# Editing a minibinder against ribonuclease HI

The target was ribonuclease HI from Hyphomicrobiales.

Target sequence: MRIVVHTDGSCLHNPGPGGWGAIVCFWDGDTLIERVELSDADLATTNNKMELSAAIVALQHIRGLPHFHPSTPITIISDSQYVVNGATTWLPNWVRNGWRSSDKKPVKNQDLWKAFEFAAAGLSLAFEWVKGHSGNPDNEAADALARATVERLLARA

Starting binder sequence: EKLPKYMSIYGVNGKPYLLIVFFDEDVYFIAYREGEFYVFSSVDPRRVYLKNEEELKERLRELGLSEEAVEKIWEKVKRAFFEN

Predicted complex (target, then binder):
């Protein structure tokens, strides 16, 4: 078994109202066994916060599943260079240097990145970057979910 | 002695699902799913399933949180997951 997560986040005006979507797919070989849709929205956020939140919540959802084993391969597919570079390159360096950016100032969104670090701990986790708006069906589905969730939040506000 | 620095609510399909509680050095995840709580923290990464308010509060005390911190977290949980 392997798990593939398609994430996307968006934010109107940035900062402003935004949302995220995550599609969690469970595969046995080439057979899709299960597909779960996760999403939320926030009236006051940023695009980067939504992209990172999608990954955090998806991982927490997966960790909470009754039959989940940490050795199960998880791949997060994202069009966010912020999330992909942050998780694969910047986070190891931030842990090593005490959470300082290259100019020695505190890392932006540090609390969310610490939440991500903890959510990802002990997992078999990989990231794949995809170009946004390239017609990737699963990335488009995550984007549509995020936008629909923001629209529903705004309709109730 | 310690109080939450801040707390963030995350939902799934428009329903509140996850509360993340930030302290200076620690983070706590409190999920509410299918009528049960699930707690996960940087202090003790074991996943603990909890049936109600009392079990949740007791778990938070076991993790070293003061009564004041526990009550602040519970008020946020109540507003987020039960009061909308």
């Amino acid at each position: 078994m392997r798990i593939v997560v398609h994430t996307d986040g968006s934010c109107l005006h940035n900062p402003g109202p935004g949302g995220w979507g995550a599609i969690v797919c469970f595969w046995d070989g080439d057979t899709l066994i299960e597909r779960v849709e996760l999403s939320d929205a926030d009236l006051a956020t940023t695009n980067n916060k939504m992209e990172l939140s999608a990954a955090i919540v998806a991982l927490q959802h997966i960790r909470g599943l009754p039959h989940f084993h940490p050795s199960t391969p998880i791949t997060i597919i994202s069009d966010s260079q912020y999330v992909v570079n942050g998780a694969t390159t910047w986070l190891p360096n931030w842990v090593r240097n005490g959470w300082r950016s290259s100019d020695k100032k505190p890392v932006k969104n540090q609390d969310l990145w610490k939440a991500f670090e903890f959510a990802a701990a002990g997992l078999s986790l990989a990231f794949e970057w995809v170009k946004g708006h390239s017609g990737n069906p699963d990335n488009e589905a995550a984007d549509a979910l995020a936008r629909a969730t923001v629209e529903r939040l705004l309709a109730r506000a | 002695e310690k109080l939450p620095k801040y707390m963030s609510i995350y939902g799934v399909n428009g329903k509140p699902y996850l509360l993340i509680v930030f302290f200076d050095e620690d983070v706590y995840f409190i999920a509410y799913r299918e009528g049960e709580f699930y707690v996960f923290s940087s202090v003790d990464p074991r996943r603990v399933y909890l049936k109600n308010e009392e079990e949740l509060k007791e778990r938070l005390r076991e993790l070293g949180l003061s009564e004041e911190a526990v009550e602040k977290i519970w008020e946020k949980v109540k507003r987020a997951f039960f009061e909308n």

Every structure here was predicted, and every binding outcome was inferred from those models rather than measured.

## Step 1: F22A

With F22A, in the binder's second strand, predicted binding was weaker than for the starting design. The phenyl ring had rested against target D111 and A115, whereas the alanine variant could not be placed reliably on the target. A methyl group was probably too small to cover this stretch of helix. The starting design remained the running best.

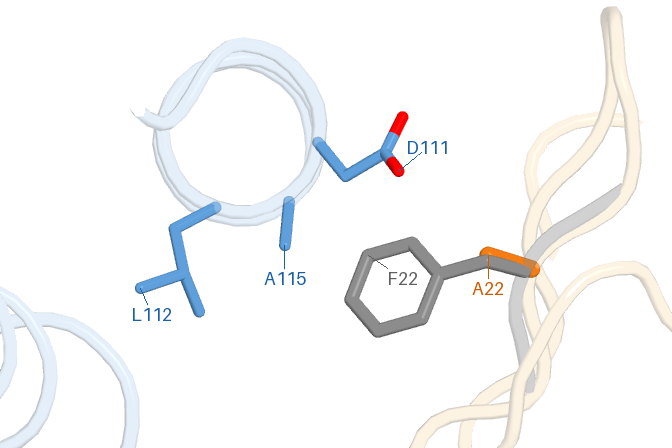
F22A overlaid on the earlier pose, with the old side chain in gray, the new one in orange and target D111, L112 and A115 in blue. Here and below, any dashes link polar atoms that lie close in one sampled model; the discussion ignores those that don't recur across predictions.

## Step 2: F40R

F40R, in the fourth strand, was favored by the calculation and gave the new running best. Phenylalanine had touched target Q60, R63 and F118. Arginine kept the contacts with R63 and F118, while binder F29 gained one with target I56. Its long aliphatic stem can stand in for some aromatic packing, but it also brought a positive charge near target R63, so the contacts did not fully explain the gain.

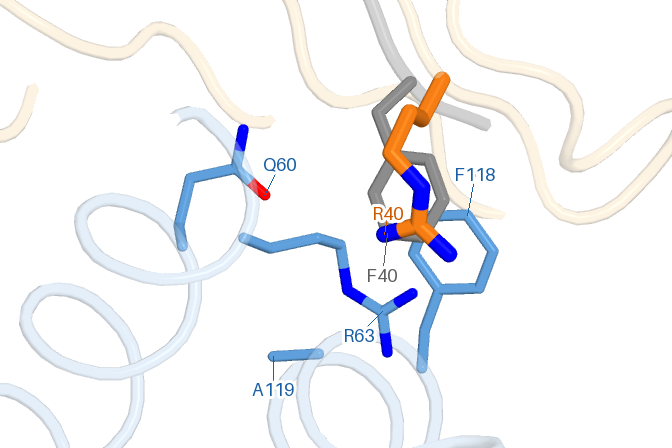
F40R beside target Q60, R63, F118 and A119.

## Step 3: F29L

The third-strand edit F29L was predicted to destabilize the complex and was dropped. F29 had spanned two target helices, meeting I56 and Q60 on one and A115, F118 and A119 on the other. With leucine, no dependable binding arrangement emerged. Hydrophobicity alone seemed insufficient here, perhaps because bridging the helices required the reach and flat face of a ring.

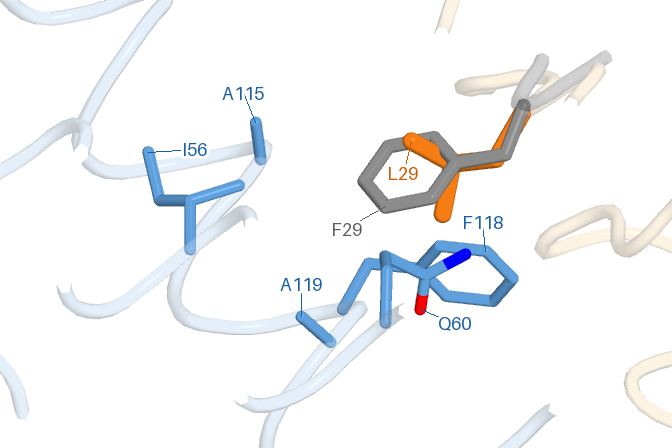
F29L among target I56, Q60, A115, F118 and A119.

## Step 4: V12S and Y38V

The modelled interaction got weaker when V12S, in the first strand, was combined with Y38V, in the fourth. Serine traded valine's packing against target L38 for a hydrogen bond to the backbone of target E37, and V38 lost tyrosine's contact with target G64.

Binder I9 gained packing and binder E25 formed a salt bridge with target K114. However, binder Y10 left target S53 and V57, and binder G11 lost its backbone hydrogen bond to target D40. The gains apparently did not cover the losses. Neither edit could be blamed separately, and neither was kept.

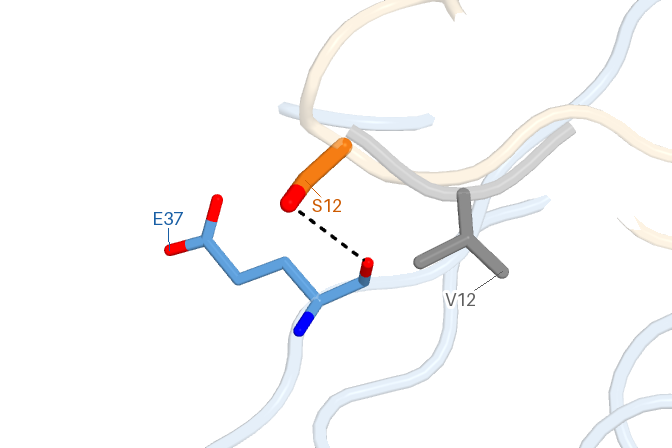
V12S near target E37, with the old binder overlaid on the new pose.

## Step 5: Y10H, F22K and R33E

Y10H, F22K and R33E, spread over the first three strands, made predicted binding far weaker. Binder Y10 had lain against target S53 and V57, F22 had covered target D111 and A115, and R33 had only grazed target H61, G64 and L65. The variant's placement was too uncertain to assign new contacts. Replacing two packing rings with more polar groups was a plausible cause, although the charge reversal could have contributed. The set was discarded.

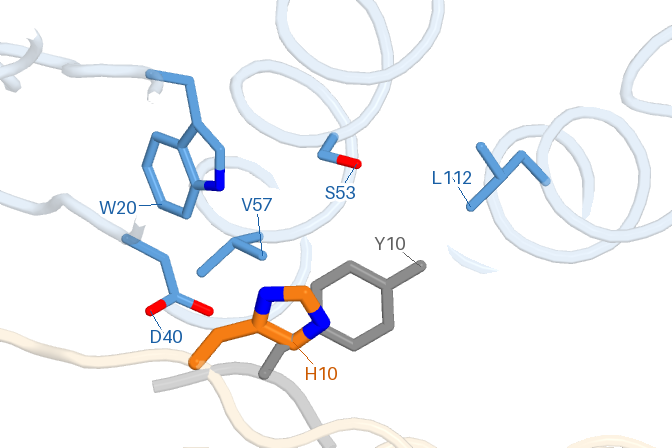
Y10H with target W20, D40, S53, V57 and L112.

## Step 6: F22Y

The F22Y variant was expected to be a weaker binder and was set aside. Tyrosine met target D111 and A115, just as phenylalanine had. Farther away, binder Y10 reached target W20, but binder N13 lost its main-chain hydrogen bond with target S39. Accommodating the extra hydroxyl may have disturbed backbone pairing elsewhere in the interface.

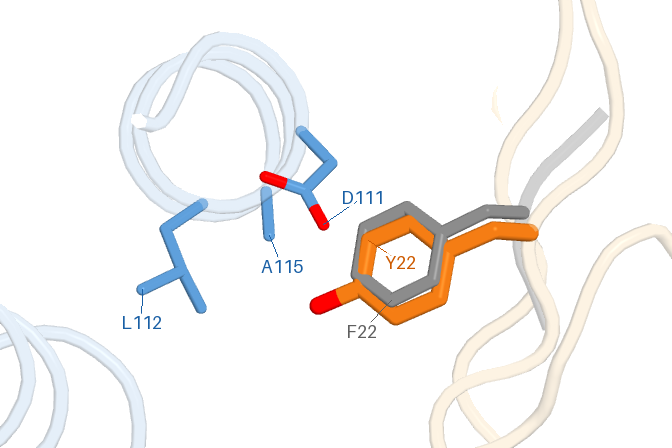
F22Y against target D111, L112 and A115.

## Step 7: R47M

The loop edit R47M made the modelled interaction much stronger and entered the running best. Arginine had formed a hydrogen bond to the backbone of target R63. Methionine instead nestled against target R63 and G64, and binder Y17 gained contact with target Q60. With binder R40 already near target R63, a flexible, neutral side chain may have eased the crowding of positive charge while adding packing surface.

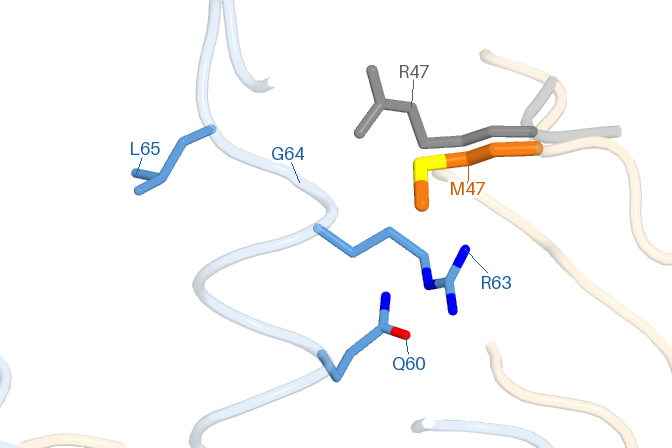
R47M beside target Q60, R63, G64 and L65.

## Step 8: G11S, D26N and M47L

Together, G11S, D26N and M47L were heavily disfavored by the calculation, and none was retained. In the first strand, glycine's backbone hydrogen bond to target D40 gave way to serine's faint contact with target L38 and S39. Leucine only skimmed target R63 and G64, where methionine had fitted closely. Binder position 26 had no lasting target contact in either form.

Binder Y6 also lost hold of target D111 and binder Y10 of target S53, though binder M7 reached target L112. A side chain at position 11 or branching at position 47 could each have spoiled the fit.

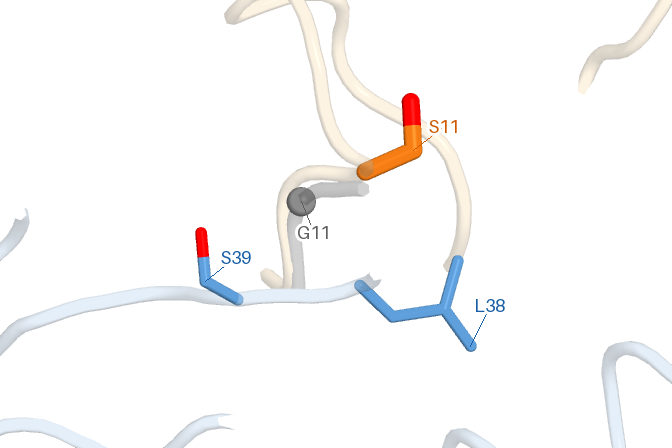
G11S near target L38 and S39, with the old binder overlaid on the new pose.

## Step 9: S42T

Predicted binding was essentially unchanged by the loop edit S42T. Serine had lightly brushed target F118, and threonine, with its added methyl group, made fuller contact with the ring. That extra surface was apparently too little to matter, and the running best kept serine.

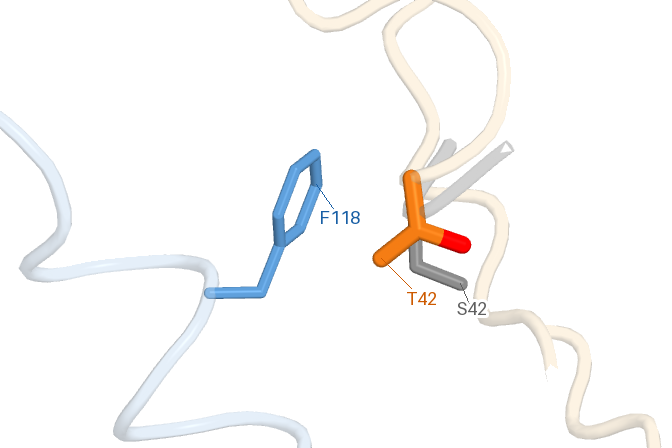
S42T next to target F118.

## Step 10: A31E

A31E, in the third strand, weakened the modelled interaction and was not carried forward. Alanine had scarcely reached target Q60, whereas glutamate lay against it and formed a hydrogen bond. Binder R40 also bonded to that glutamine, while binder Y17 lost contact with it. Stripping water from a carboxylate is costly, and the new hydrogen bonds may not have repaid that cost.

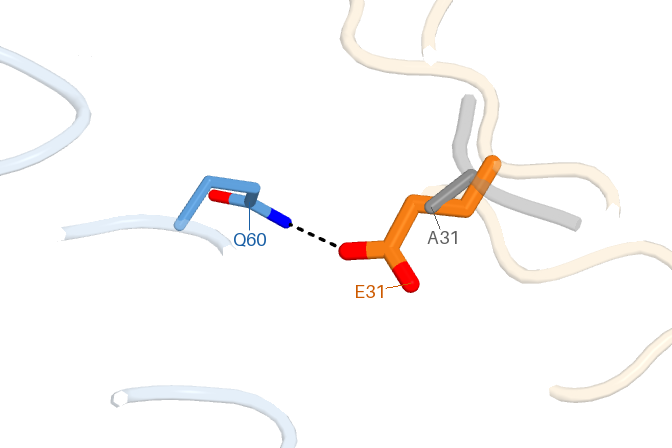
A31E next to target Q60.

## Step 11: V27L, S42T and E83L

The combination of V27L, S42T and E83L was predicted to stabilize the complex and became the running best. In the third strand, valine had touched only target F118, while leucine also reached target K114 and A115. T42 again met target F118, and binder position 83, near the chain's end, made no persistent target contact before or after. Binder Y17 gained a hydrogen bond to the backbone of target Q60, and binder M47 lost contact with target G64.

Since S42T alone had been neutral, the longer reach of L27 was the likeliest explanation, but its effect was not separated from those of its companions.

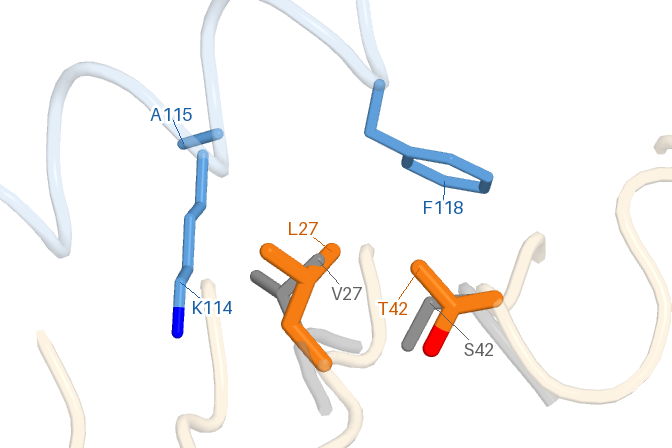
V27L and S42T with target K114, A115 and F118.

## Step 12: P16W

P16W, in the second strand, left predicted binding about the same, so the running best stood. Proline had made no sustained target contact, while tryptophan spread over target V57, Q60 and H61. Binder Y10 and V12 both reached target W20, and Y10 formed a hydrogen bond to target S53. Binder N13, however, lost its hydrogen bonds to the backbone of target E37 and S39. The gains may have been cancelled by looser attachment to that strand.

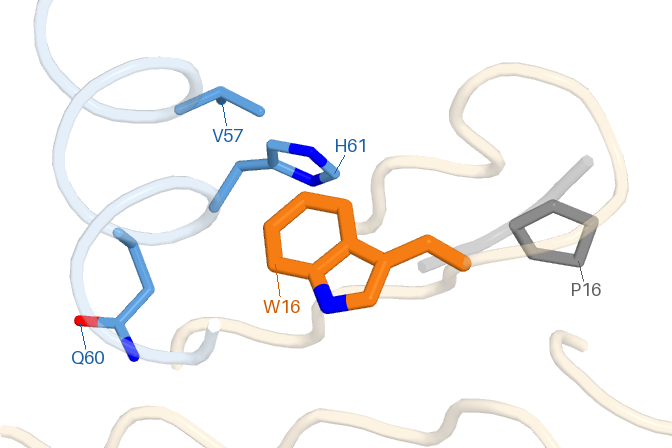
P16W with target V57, Q60 and H61, the old binder overlaid on the new pose.

## Step 13: M7L and P16W

Pairing the first-strand edit M7L with P16W gave a design expected to be a stronger binder, and both edits joined the running best. Leucine settled against target D111 and L112, where methionine had made no regular contact, and W16 covered target V57 and H61. Binder Y10 gained contact with target W20 and a hydrogen bond to target S53. Binder V12 replaced Y17 against target V57, and binder Y6 released target D111.

This time binder N13 kept its hydrogen bonds. Comparison with the previous step suggested that M7L helped in the presence of W16, though it was not tested alone.

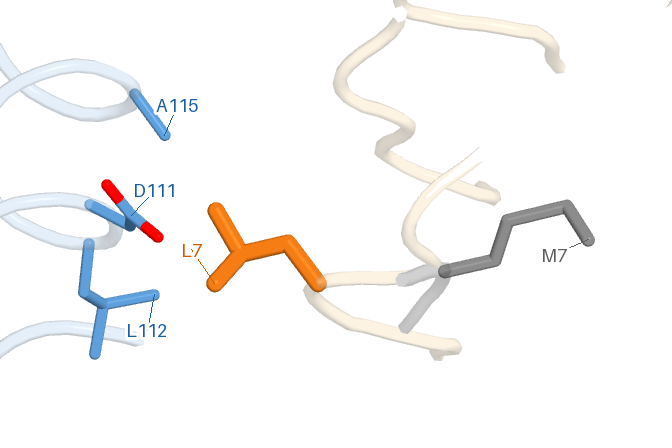
M7L with target D111, L112 and A115, the old binder overlaid on the new pose.

## Step 14: L27N

Predicted binding became far weaker with L27N, which was rejected. In the running best, leucine had leaned on target K114. Asparagine touched target A115 instead, and the binder shifted. Binder K5 lost its salt bridge with target D111, L7 moved from target D111 and L112 to S53, and binder I9 met target W20 and V57. A short polar amide was probably a poor partner for the lysine's aliphatic stem, and the shift suggested that leucine had helped set the binder's position.

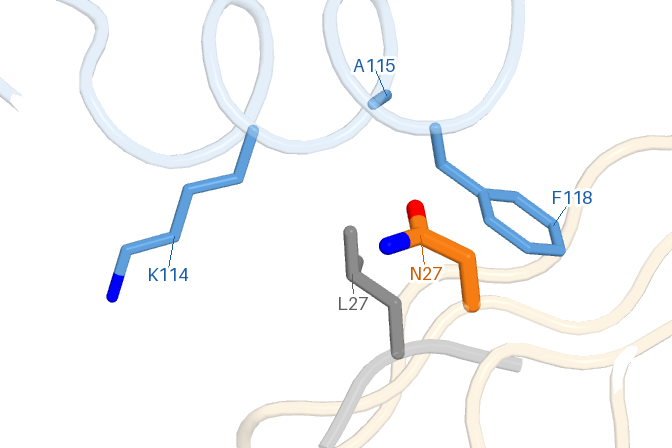
L27N beside target K114, A115 and F118.

## Step 15: L27Q, S41I and T42M

L27Q, S41I and T42M were predicted to destabilize the complex severely, leaving the running best unchanged. Binder L27 had contacted target K114, while T42 and, marginally, S41 in the fourth strand had touched target F118. No trustworthy docking emerged for the variant. Another amide at position 27 echoed the previous step, but the bulkier residues near target F118 could also have been responsible.

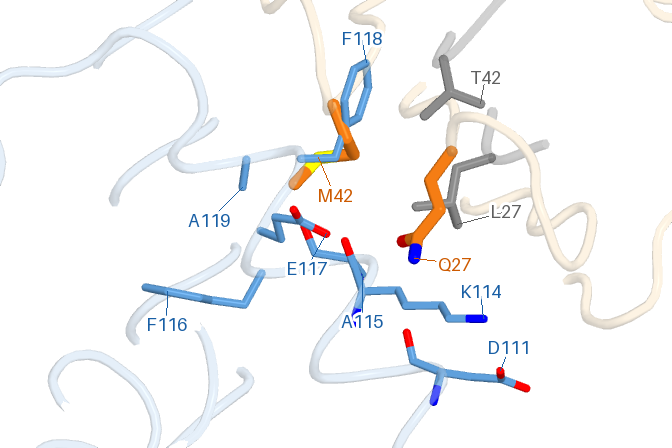
L27Q and T42M overlaid on the earlier pose, with target residues including D111, K114, A115 and F118.

## Step 16: L18M

The calculation disfavored L18M, in the second strand, and leucine stayed. Both side chains lay against target Q60, but the variant lost the contact between binder L7 and target L112. The local contacts offered little explanation, although the more flexible methionine may have supported the surrounding fit less firmly.

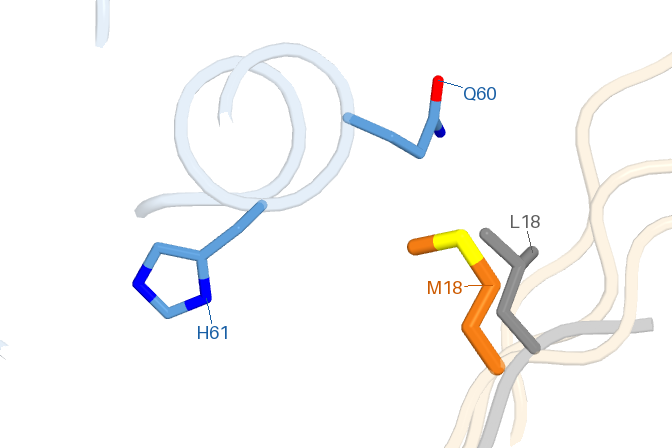
L18M near target Q60 and H61.

## Step 17: N13Q, I20F and M47D

The modelled interaction got much weaker with N13Q, I20F and M47D, and none was adopted. In the binder's loops, Q13 lost asparagine's hydrogen bonds to the backbone of target E37 and S39, and D47 lost methionine's contact with target R63 despite its complementary charge. In the second strand, isoleucine had touched target A115, and the larger F20 also reached target I56 and Q60.

The binder changed position, separating its L7 from target D111 and its Y10 from target W20 and S53. The new ring may have acted as a wedge, or the loops may have lost their grip; this step could not distinguish the causes.

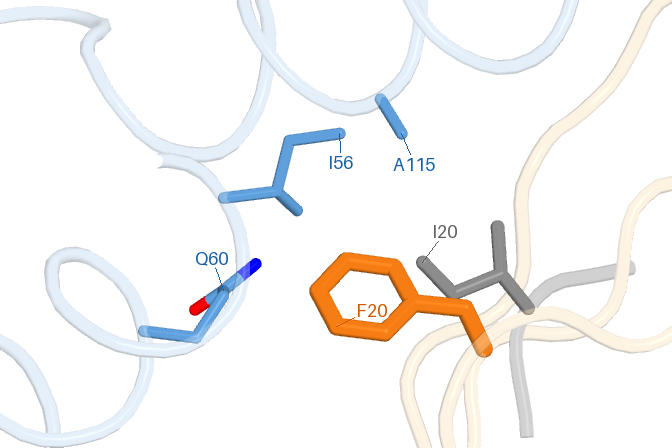
I20F among target I56, Q60 and A115.

## The resulting design

The overall best was the design from step 13, carrying M7L, P16W, V27L, F40R, S42T, R47M and E83L. Its predicted binding was far stronger than that of the starting design, and its interface was modelled with confidence.

Final binder sequence: EKLPKYLSIYGVNGKWYLLIVFFDEDLYFIAYREGEFYVRSTVDPRMVYLKNEEELKERLRELGLSEEAVEKIWEKVKRAFFLN

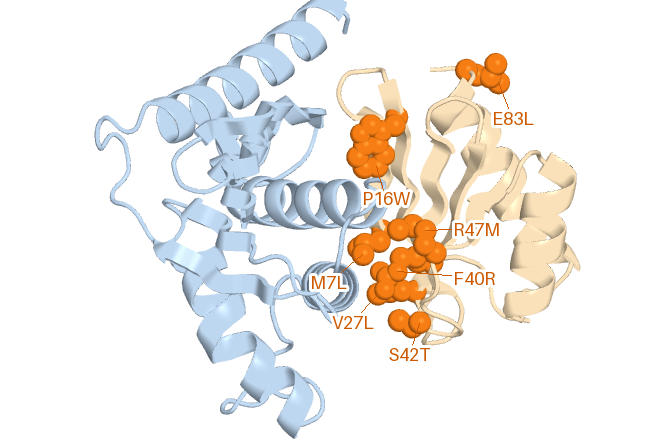
The whole final complex, with the target in pale blue, the binder in pale orange and side chains that differ from the start as orange spheres.

## What this target wants from a binder

The predictions favored a largely nonpolar sheet laid across the target's helices. Binder F29 bridged target Q60 and the patch formed by target A115, F118 and A119, with binder L18 and I20 alongside. Phenylalanine was preferred to leucine at binder position 29, and to alanine or tyrosine at position 22. Leucine suited position 27, against target K114, and position 7, against target D111 and L112, at least when binder W16 covered target V57 and H61.

Along the target strand from E37 to D40, the favored designs preserved hydrogen bonds from binder G11 and N13, supported by packing from binder Y10 and V12. Near target R63, neutral methionine at binder position 47 was strongly preferred to arginine. Arginine was nevertheless favored over phenylalanine at position 40, so charge alone was a poor guide.

The calculations argued against shrinking the central aromatic residues, putting a polar amide at position 27, exchanging L18 for methionine or placing glutamate at position 31. Added hydrogen bonds or bulk did not by themselves strengthen predicted binding. The favored edits generally extended the packing while leaving the aromatic core and the backbone pairing intact.